Biochemist: The target is a 4Fe-4S ferredoxin from Pseudomonadota, possibly just one domain of it, and the binder is a nanobody.

Target: MSDSCSNEAGRVFPDINRNKCEAKGDCIDVCPYNVFEILPLKSEDKVEQSFIGKIKTWVHGGKQAYAVRAEDCHGCNLCARACPEKAITLRAVST

Starting nanobody: DVQLQASGGGSVQAGGSLRLSCVASQNAPPIEWGGWYRQVPGSQRERVALIYGGITVYAGSVEGRFTISRDNAKNSIYLQMNNLKPEDSAVYYCRALIDRLYWGQGTQVTVSS

A model of the two together, with the target as the first chain:
């Protein structure tokens, strides 16, 4: 069986586009490492949203997906593949 | 067009076993991630188990009693449910990541005391 997850956590993190995310929770569903939660949109993220992004968030209950345990990410890429809005990109952790 | 067909539900007495099957439609690409969910009326669906490669994860309430598995030749995922309890009664749904996430139809599991 092919295994796309790394043996080591913390080499990548999920970067979530606040203008695309609709808080559907597919990332939570697929992640074997419990990286994500659905939380109310944080104030600092709201400031950076486009007008359309703010409308989408309001329509979906003011919530977004957050990578609250990003340090546990093993780079499986399931969250990105499963997101219907293509809101998630895995990026390398800078050291 | 990809569809998932879930089957294997039924009625069983407490302590019994059932095996659920979920088969991707003919000519579908391989299932890469599989999951089983259950729903009691009035509640949200909850994830019971997932499988991805060599990784399996279970809900705490079913760990040690349920086993998720995959048959790549049949493009199928399974849920073996042992030592069933009345609280396991629910409609069970499979889910699979192929080119995207799909839901299967529900299959009723009823466990009587």
């Amino acid at each position: 069986m092919s295994d796309s997850c790394s043996n080591e956590a913390g080499r990548v993190f999920p970067d979530i586009n606040r203008n695309k995310c609709e808080a559907k929770g597919d990332c939570i569903d697929v992640c074997p490492y419990n990286v994500f939660e659905i939380l109310p949109l944080k104030s600092e993220d709201k400031v950076e949203q486009s007008f359309i992004g703010k409308i989408k968030t309001w329509v979906h209950g003011g919530k977004q997906a957050y990578a609250v345990r990003a340090e546990d990410c093993h780079g499986c890429n399931l969250c990105a593949r499963a997101c219907p809005e293509k809101a998630i990109t895995l990026r390398a952790v800078s050291t | 067009d990809v569809q998932l067909q879930a089957s294997g539900g039924g009625s069983v007495q407490a302590g019994g076993s059932l095996r659920l099957s979920c088969v991707a439609s003919q000519n579908a690409p391989p299932i890469e991630w599989g999951g089983w969910y259950r729903q009691v009326p009035g509640s949200q669906r909850e994830r019971v188990a997932l499988i991805y490669g060599g990784i399996t994860v279970y809900a705490g309430s079913v760990e040690g009693r349920f086993t998720i598995s995959r048959d790549n030749a049949k493009n199928s995922i399974y849920l073996q449910m042992n030592n069933l309890k009345p609280e396991d009664s629910a409609v069970y749904y499979c889910r699979a990541l192929i080119d995207r996430l799909y839901w299967g139809q529900g299959t009723q599991v009823t466990v009587s005391s």

Where is the site?

Structural biologist: It spans the target's helical residues D26, I28, D29, V30, L78, R81 and A82, plus loop residues S2 to C5 and C31 to N34. Numbering runs sequentially along each chain, without an antibody scheme. All structures and binding effects here are computed, not measured, and may be mistaken.

Biochemist: In the first trial, does Y52N+L97Y hurt or help the nanobody's binding?

Structural biologist: It hurts badly, by prediction. In the parent sequence, the best design so far, CDR2's Y52 hydrogen-bonds to target S4 and rests against C5 and L78, while CDR3's L97 lies against target R81. The variant has no reliable placement, so either the lost ring or the added one could be responsible.

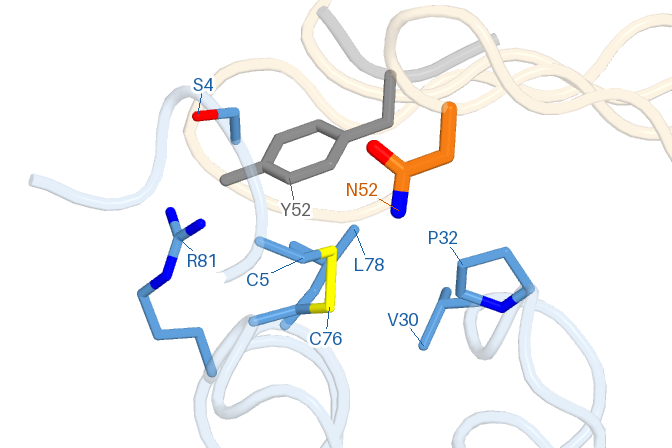
Y52N near target S4, C5 and L78, with the old side chain gray, the new one orange and target residues blue. These views use one predicted model apiece and draw its polar contacts as dashes; the discussion ignores those that don't recur across predictions.

Biochemist: What does Y52W alone do to binding?

Structural biologist: It sharply weakens predicted binding, leaving no dependable bound structure. Tryptophan is still aromatic, but it is bulkier and lacks the hydroxyl, so I infer that space beside target S4 and C5 is limited.

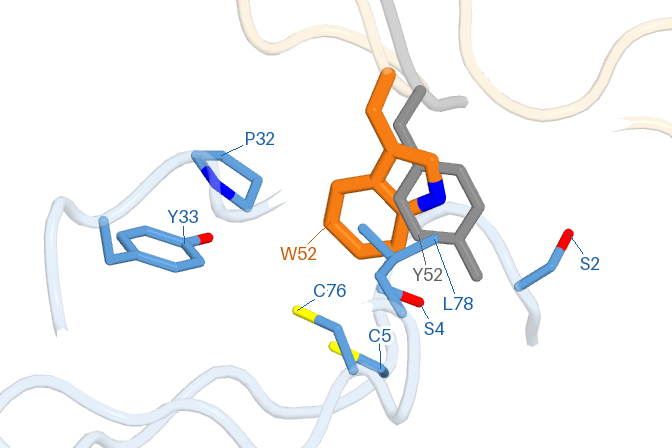
Y52W with target S4, C5 and L78.

Biochemist: Is binding up, down or flat after I98A?

Structural biologist: About flat, as modelled, and the parent sequence stays. This CDR3 position only grazes target R81 with either side chain, which probably explains the tolerance, although binder L101 loses contact with target A82.

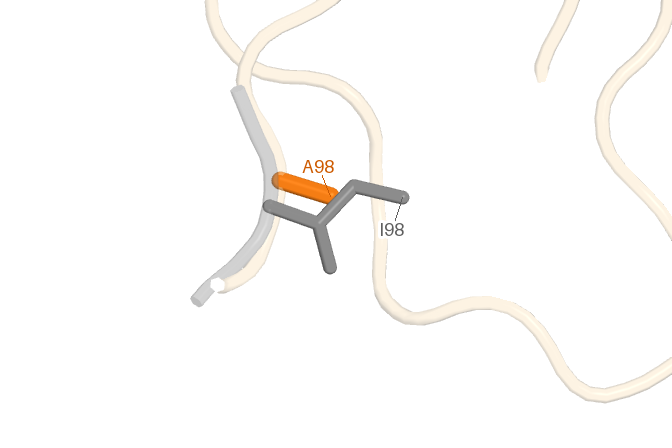
I98A, with no target residue near enough to be drawn.

Biochemist: Does W33M+Y52H weaken the interaction?

Structural biologist: No, it is predicted to tighten, and this becomes the parent sequence. In CDR1, M33 keeps tryptophan's contacts with target V30 and L78 but gives up the D29 contact and a hydrogen bond to V30's backbone. H52 still touches target L78, trading the S4 and C5 contacts for a hydrogen bond to D3's backbone.

Framework Y37 and R47 gain hydrogen bonds to the backbone of target D29 and C31, respectively, though binder E32 comes near the like-charged target D3. Smaller side chains may let the surfaces settle together, but neither change can take sole credit.

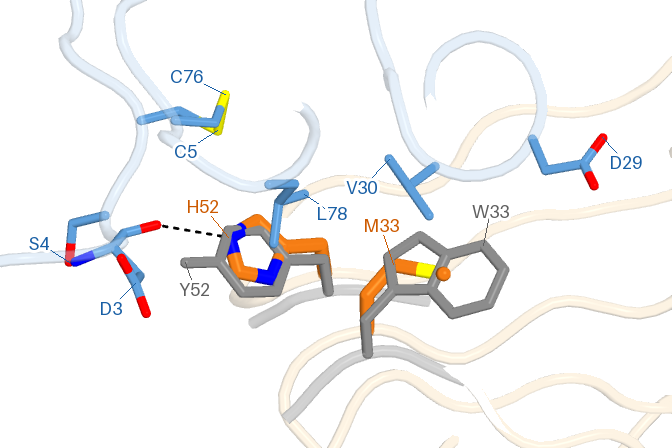
W33M+Y52H with target D3, S4, V30 and L78.

Biochemist: Would I55L+L101I tighten or loosen the grip?

Structural biologist: Loosen it greatly, the prediction says, with no trustworthy complex left. CDR2's I55 sits against target C5 and Y33, and CDR3's L101 against target D26, V30 and A82. Both changes merely move a branch point, which suggests that shape matters at one or both positions.

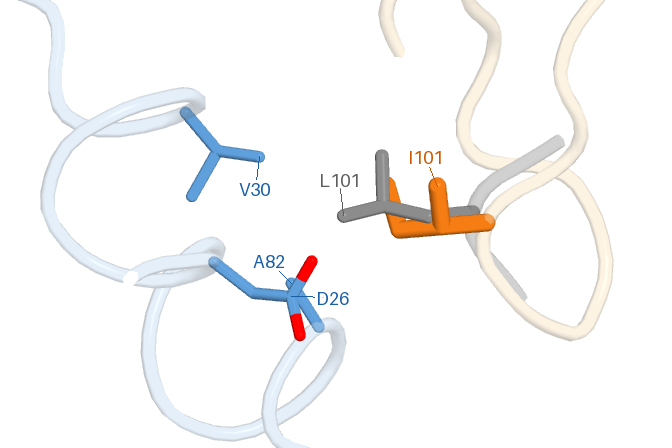
L101I with target D26, V30 and A82.

Biochemist: In your view, does R95S+L97D push affinity up or down?

Structural biologist: Far down, in the calculation, and the binding arrangement becomes uncertain. Serine cannot make the salt bridges from CDR3's R95 to target D26 and D29. Aspartate puts a charge where L97 nestles against target L78, R81 and A82, plausibly a costly burial even near an arginine.

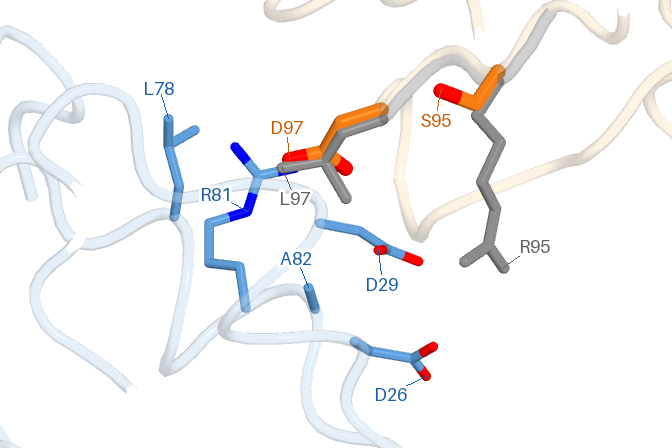
R95S+L97D laid onto the earlier design's pose, with target D26, D29, L78, R81 and A82.

Biochemist: Does I55V+L101V help or hurt?

Structural biologist: It is expected to hurt severely, and the nanobody cannot be placed with confidence. Shorter valines may fail to reach target C5 and Y33 from position 55, or D26, V30 and A82 from position 101.

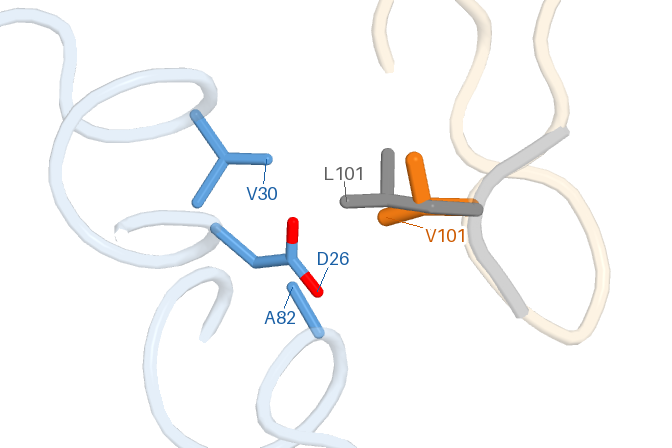
L101V laid onto the earlier design's pose, with target D26, V30 and A82.

Biochemist: What happens to binding with H52Y+L101F?

Structural biologist: It weakens in the model. Tyrosine regains target S4 and C5 but loses the hydrogen bond to D3's backbone. F101 keeps target V30 and A82 while exchanging D26 for R81. Binder M33 and L97 both lose target L78, so the larger rings may disturb the neighboring hydrophobic fit.

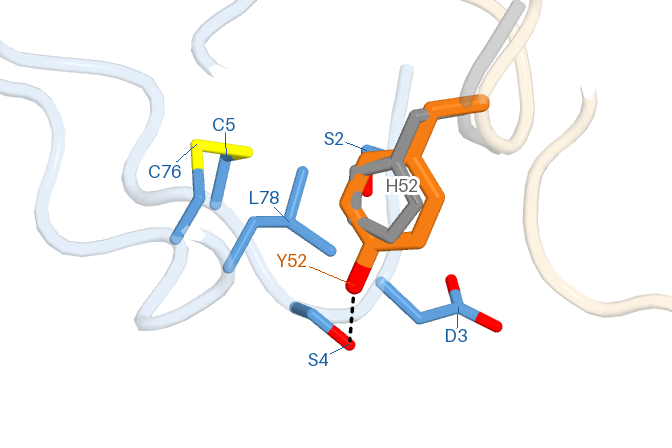
H52Y with target D3, S4, C5 and L78.

Biochemist: And after M33W+L101F: up, down or flat?

Structural biologist: Down, as predicted. W33 recovers its hydrogen bond to target V30's backbone, F101 again swaps target D26 for R81, and binder D99's backbone bonds to that arginine. However, binder R47 loses its bonds to target C31 and N34, and I55 leaves target C5. Added bulk may help locally while unseating other parts of the interface.

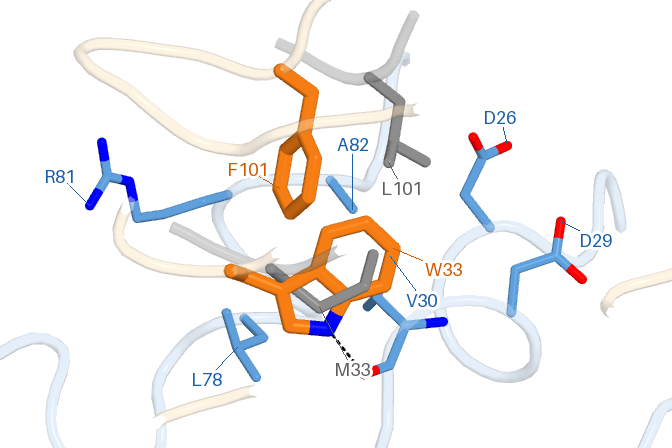
M33W+L101F with target D26, V30, L78, R81 and A82.

Biochemist: Does R95Y weaken the interaction?

Structural biologist: No, the modelled interaction tightens, and R95Y joins the parent sequence. The salt bridges to target D26 and D29 disappear, but tyrosine lies against D29 and hydrogen-bonds to its backbone. Binder Y37 switches its bond from that backbone to the side chain, and framework W103 also meets D29. Binder E32 gains packing against target R81, while L101 loses target A82. I infer that a close fit around this aspartate is worth more than pairing its charge.

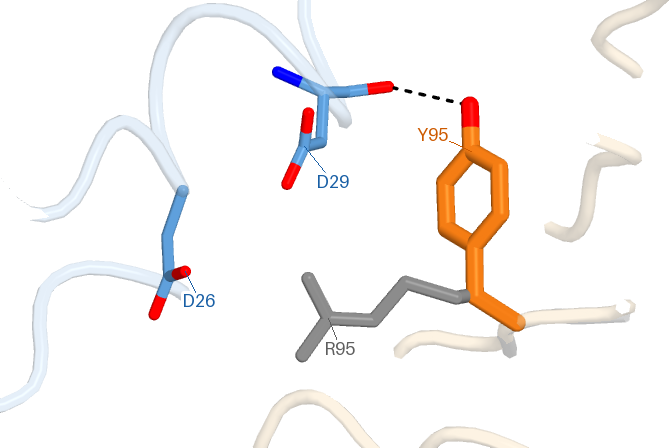
R95Y with target D26 and D29.

Biochemist: Would L50V+Y95K loosen the grip or tighten it?

Structural biologist: Loosen it considerably, by prediction. CDR2's L50 covers target V30 and P32, whereas valine only brushes D29 and V30. Lysine forms a salt bridge with target D29, but tyrosine's packing and backbone bond go, as does binder W103's contact there. The charge pair apparently cannot offset the combined losses.

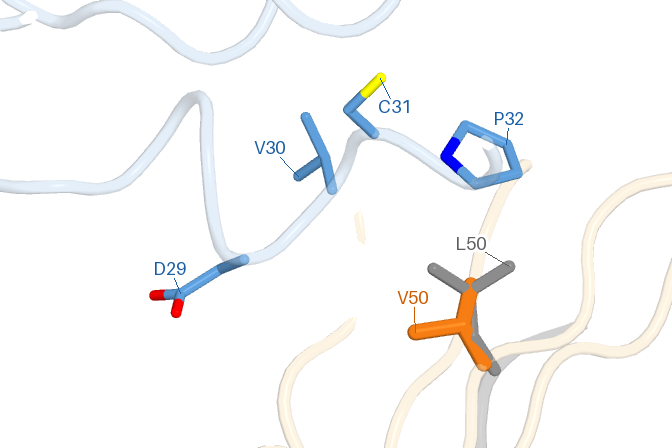
L50V with target D29, V30 and P32.

Biochemist: Which way do you think H52P+L97I moves affinity?

Structural biologist: Steeply down, as computed, with no credible bound arrangement. Proline cannot supply histidine's hydrogen bond to target D3 and may bend CDR2. Isoleucine branches closer to the backbone than leucine and may fit target L78, R81 and A82 less well. Either could be the cause.

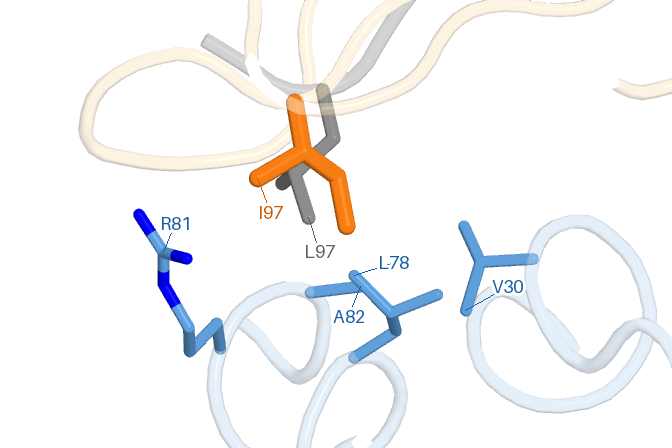
L97I with target L78, R81 and A82.

Biochemist: Does M33R hurt or help?

Structural biologist: It hurts greatly in the prediction, which no longer settles on a complex. Methionine lies on target V30 and L78, and those nonpolar side chains would offer little compensation for burying arginine's charge.

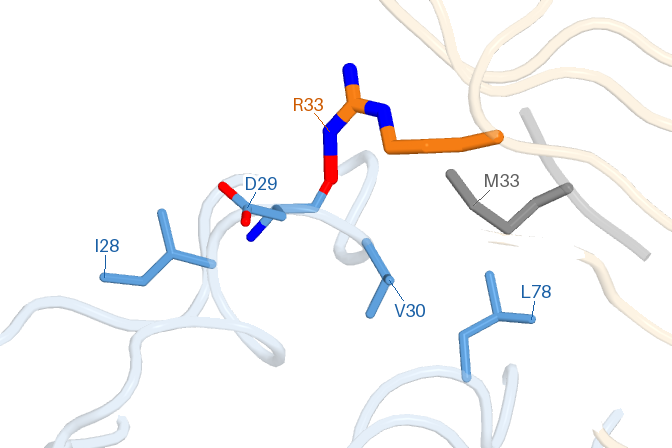
M33R with target D29, V30 and L78.

Biochemist: What does L50M+L101W do to binding?

Structural biologist: It weakens predicted binding drastically, and the nanobody docks differently. Position 50 moves from target V30 and P32 to V68, and position 101 from target D26 and V30 to G10, F13, A70 and E71. Tryptophan may be too large for the original spot, though it is not tested alone.

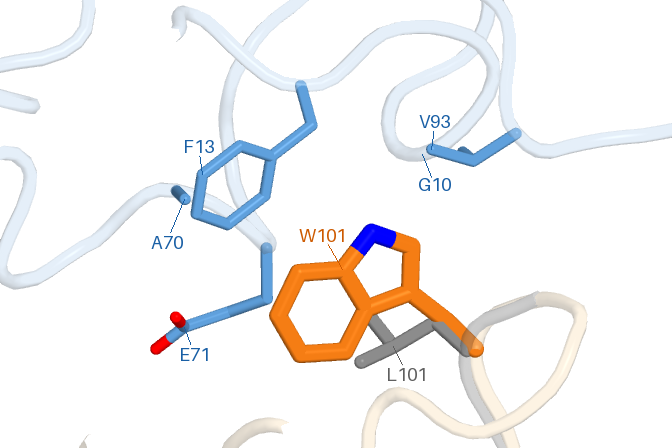
L101W with target G10, F13, A70 and E71, the old binder laid onto the new pose.

Biochemist: Up, down or flat after Y95M?

Structural biologist: Down, according to the model. Methionine still touches target D29 but loses the hydrogen bond to its backbone. Binder Y37 shifts back to that backbone, and R47 loses a bond to target I28's backbone. Packing alone seems less effective here than tyrosine's packing plus hydrogen bonding.

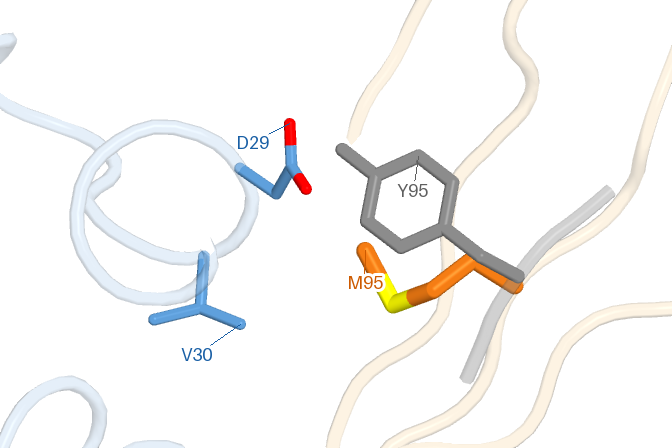
Y95M with target D29 and V30.

Biochemist: Does L50I+L101M weaken the interaction?

Structural biologist: No, it is expected to tighten, and both changes enter the parent sequence. I50 keeps target P32 and releases V30. M101 keeps target V30 and exchanges D26 for A82, while binder W103 moves from target D29 to D26 and Y37 loses its D29 contacts. Flexible methionine may suit the V30 and A82 surface, but the contacts do not clearly explain the gain or apportion it.

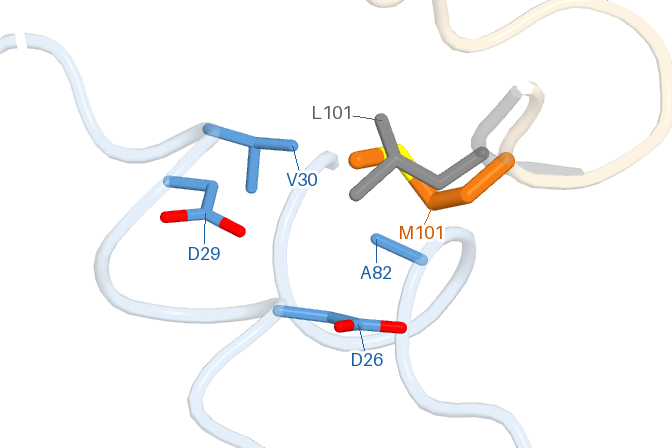
L101M with target D26, V30 and A82.

Biochemist: Would I50L+Y95R tighten or loosen the grip?

Structural biologist: Loosen it a great deal, as modelled. Leucine regains target V30, and arginine restores the salt bridges to target D26 and D29. Yet tyrosine's contacts go, binder R47 trades target I28's backbone for D29's, and W103 leaves target D26. That fits the earlier preference for tyrosine, although position 50 may contribute.

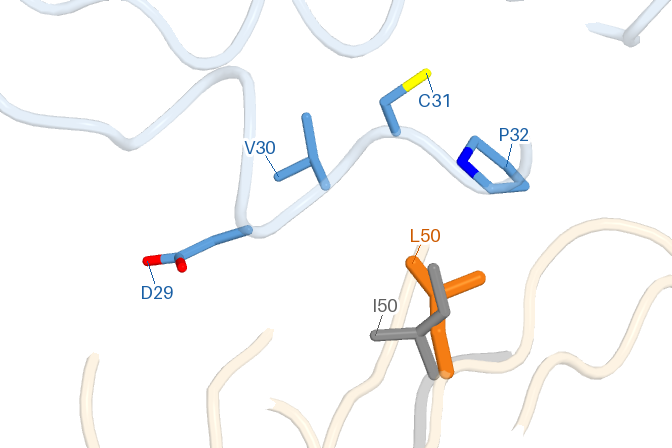
I50L with target D29, V30 and P32.

Biochemist: What is your opinion of M33W by itself: affinity up or down?

Structural biologist: Far down, by prediction, without a convincing placement. The starting design accommodates tryptophan against target V30 and L78, so its cost probably depends on the neighbors. The altered interface may now need methionine's slimmer, more adaptable chain.

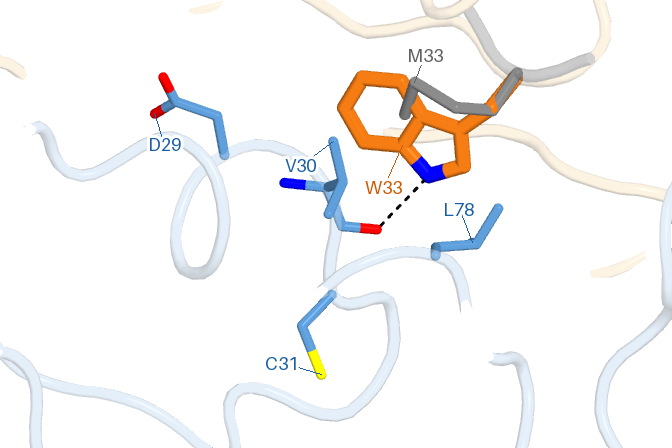
M33W with target D29, V30 and L78.

Biochemist: Does H52N+L97T hurt or help?

Structural biologist: It is predicted to hurt heavily, and the docking is again unresolved. Asparagine can hydrogen-bond but lacks the ring that rests on target L78. Threonine offers less nonpolar surface than leucine to target L78, R81 and A82. Both could strip cover from the same patch.

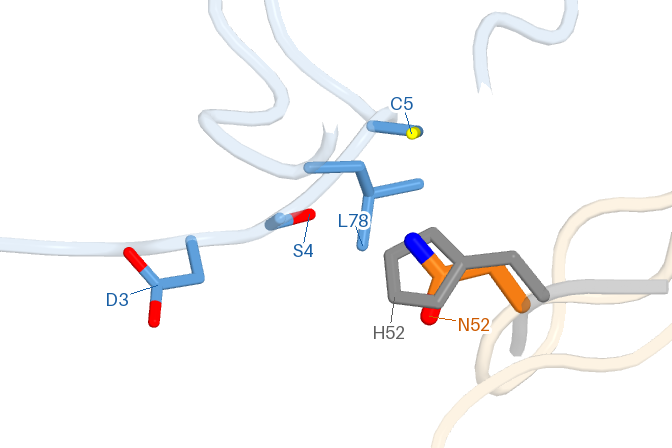
H52N with target D3, S4 and L78.

Biochemist: Which design comes out best overall?

Structural biologist: The one carrying W33M+L50I+Y52H+R95Y+L101M. Its predicted binding is far better than the starting design's, with moderate confidence in the modelled interface.

Final nanobody: DVQLQASGGGSVQAGGSLRLSCVASQNAPPIEMGGWYRQVPGSQRERVAIIHGGITVYAGSVEGRFTISRDNAKNSIYLQMNNLKPEDSAVYYCYALIDRMYWGQGTQVTVSS

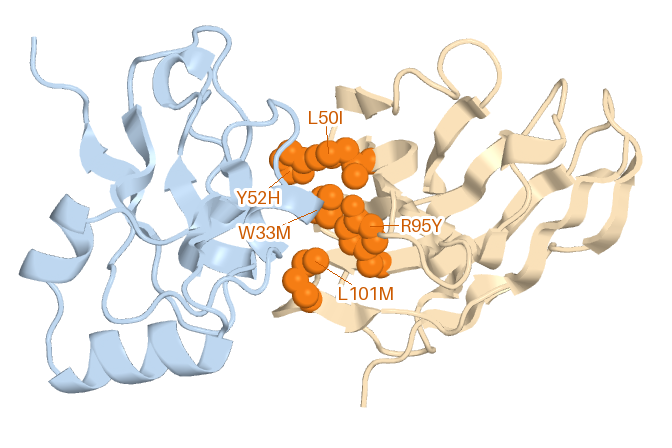
The whole final complex, with the target pale blue, the binder pale orange and side chains that differ from the start as orange spheres.

Biochemist: So what does this target want from a binder?

Structural biologist: The predictions favor well-fitted nonpolar side chains over target V30, L78 and A82, supplied by binder M33, L97 and M101. Binder I50 and V57 cover target P32, and I55 meets target C5. At binder position 52 they favor a compact polar ring, with histidine touching target L78 and bonding to D3's backbone. At 95 they favor tyrosine, which packs against target D29 and bonds to its backbone.

Around these, binder E32 forms a salt bridge with target R81, and framework R45 forms one with target D29. Binder R47 hydrogen-bonds to target N34 and the backbones of I28 and C31. Position 98 reaches target R81 through its backbone in the final model, and it tolerates alanine in the starting design.

The predictions argue against arginine at binder position 33, tryptophan there in the final setting, tryptophan at 52, and giving up Y95 for methionine or a salt bridge. Designs that replace L97 or I55, shorten position 50, or put aromatic or beta-branched residues at 101 also fare worse, though those changes always come in pairs, so their individual costs remain uncertain.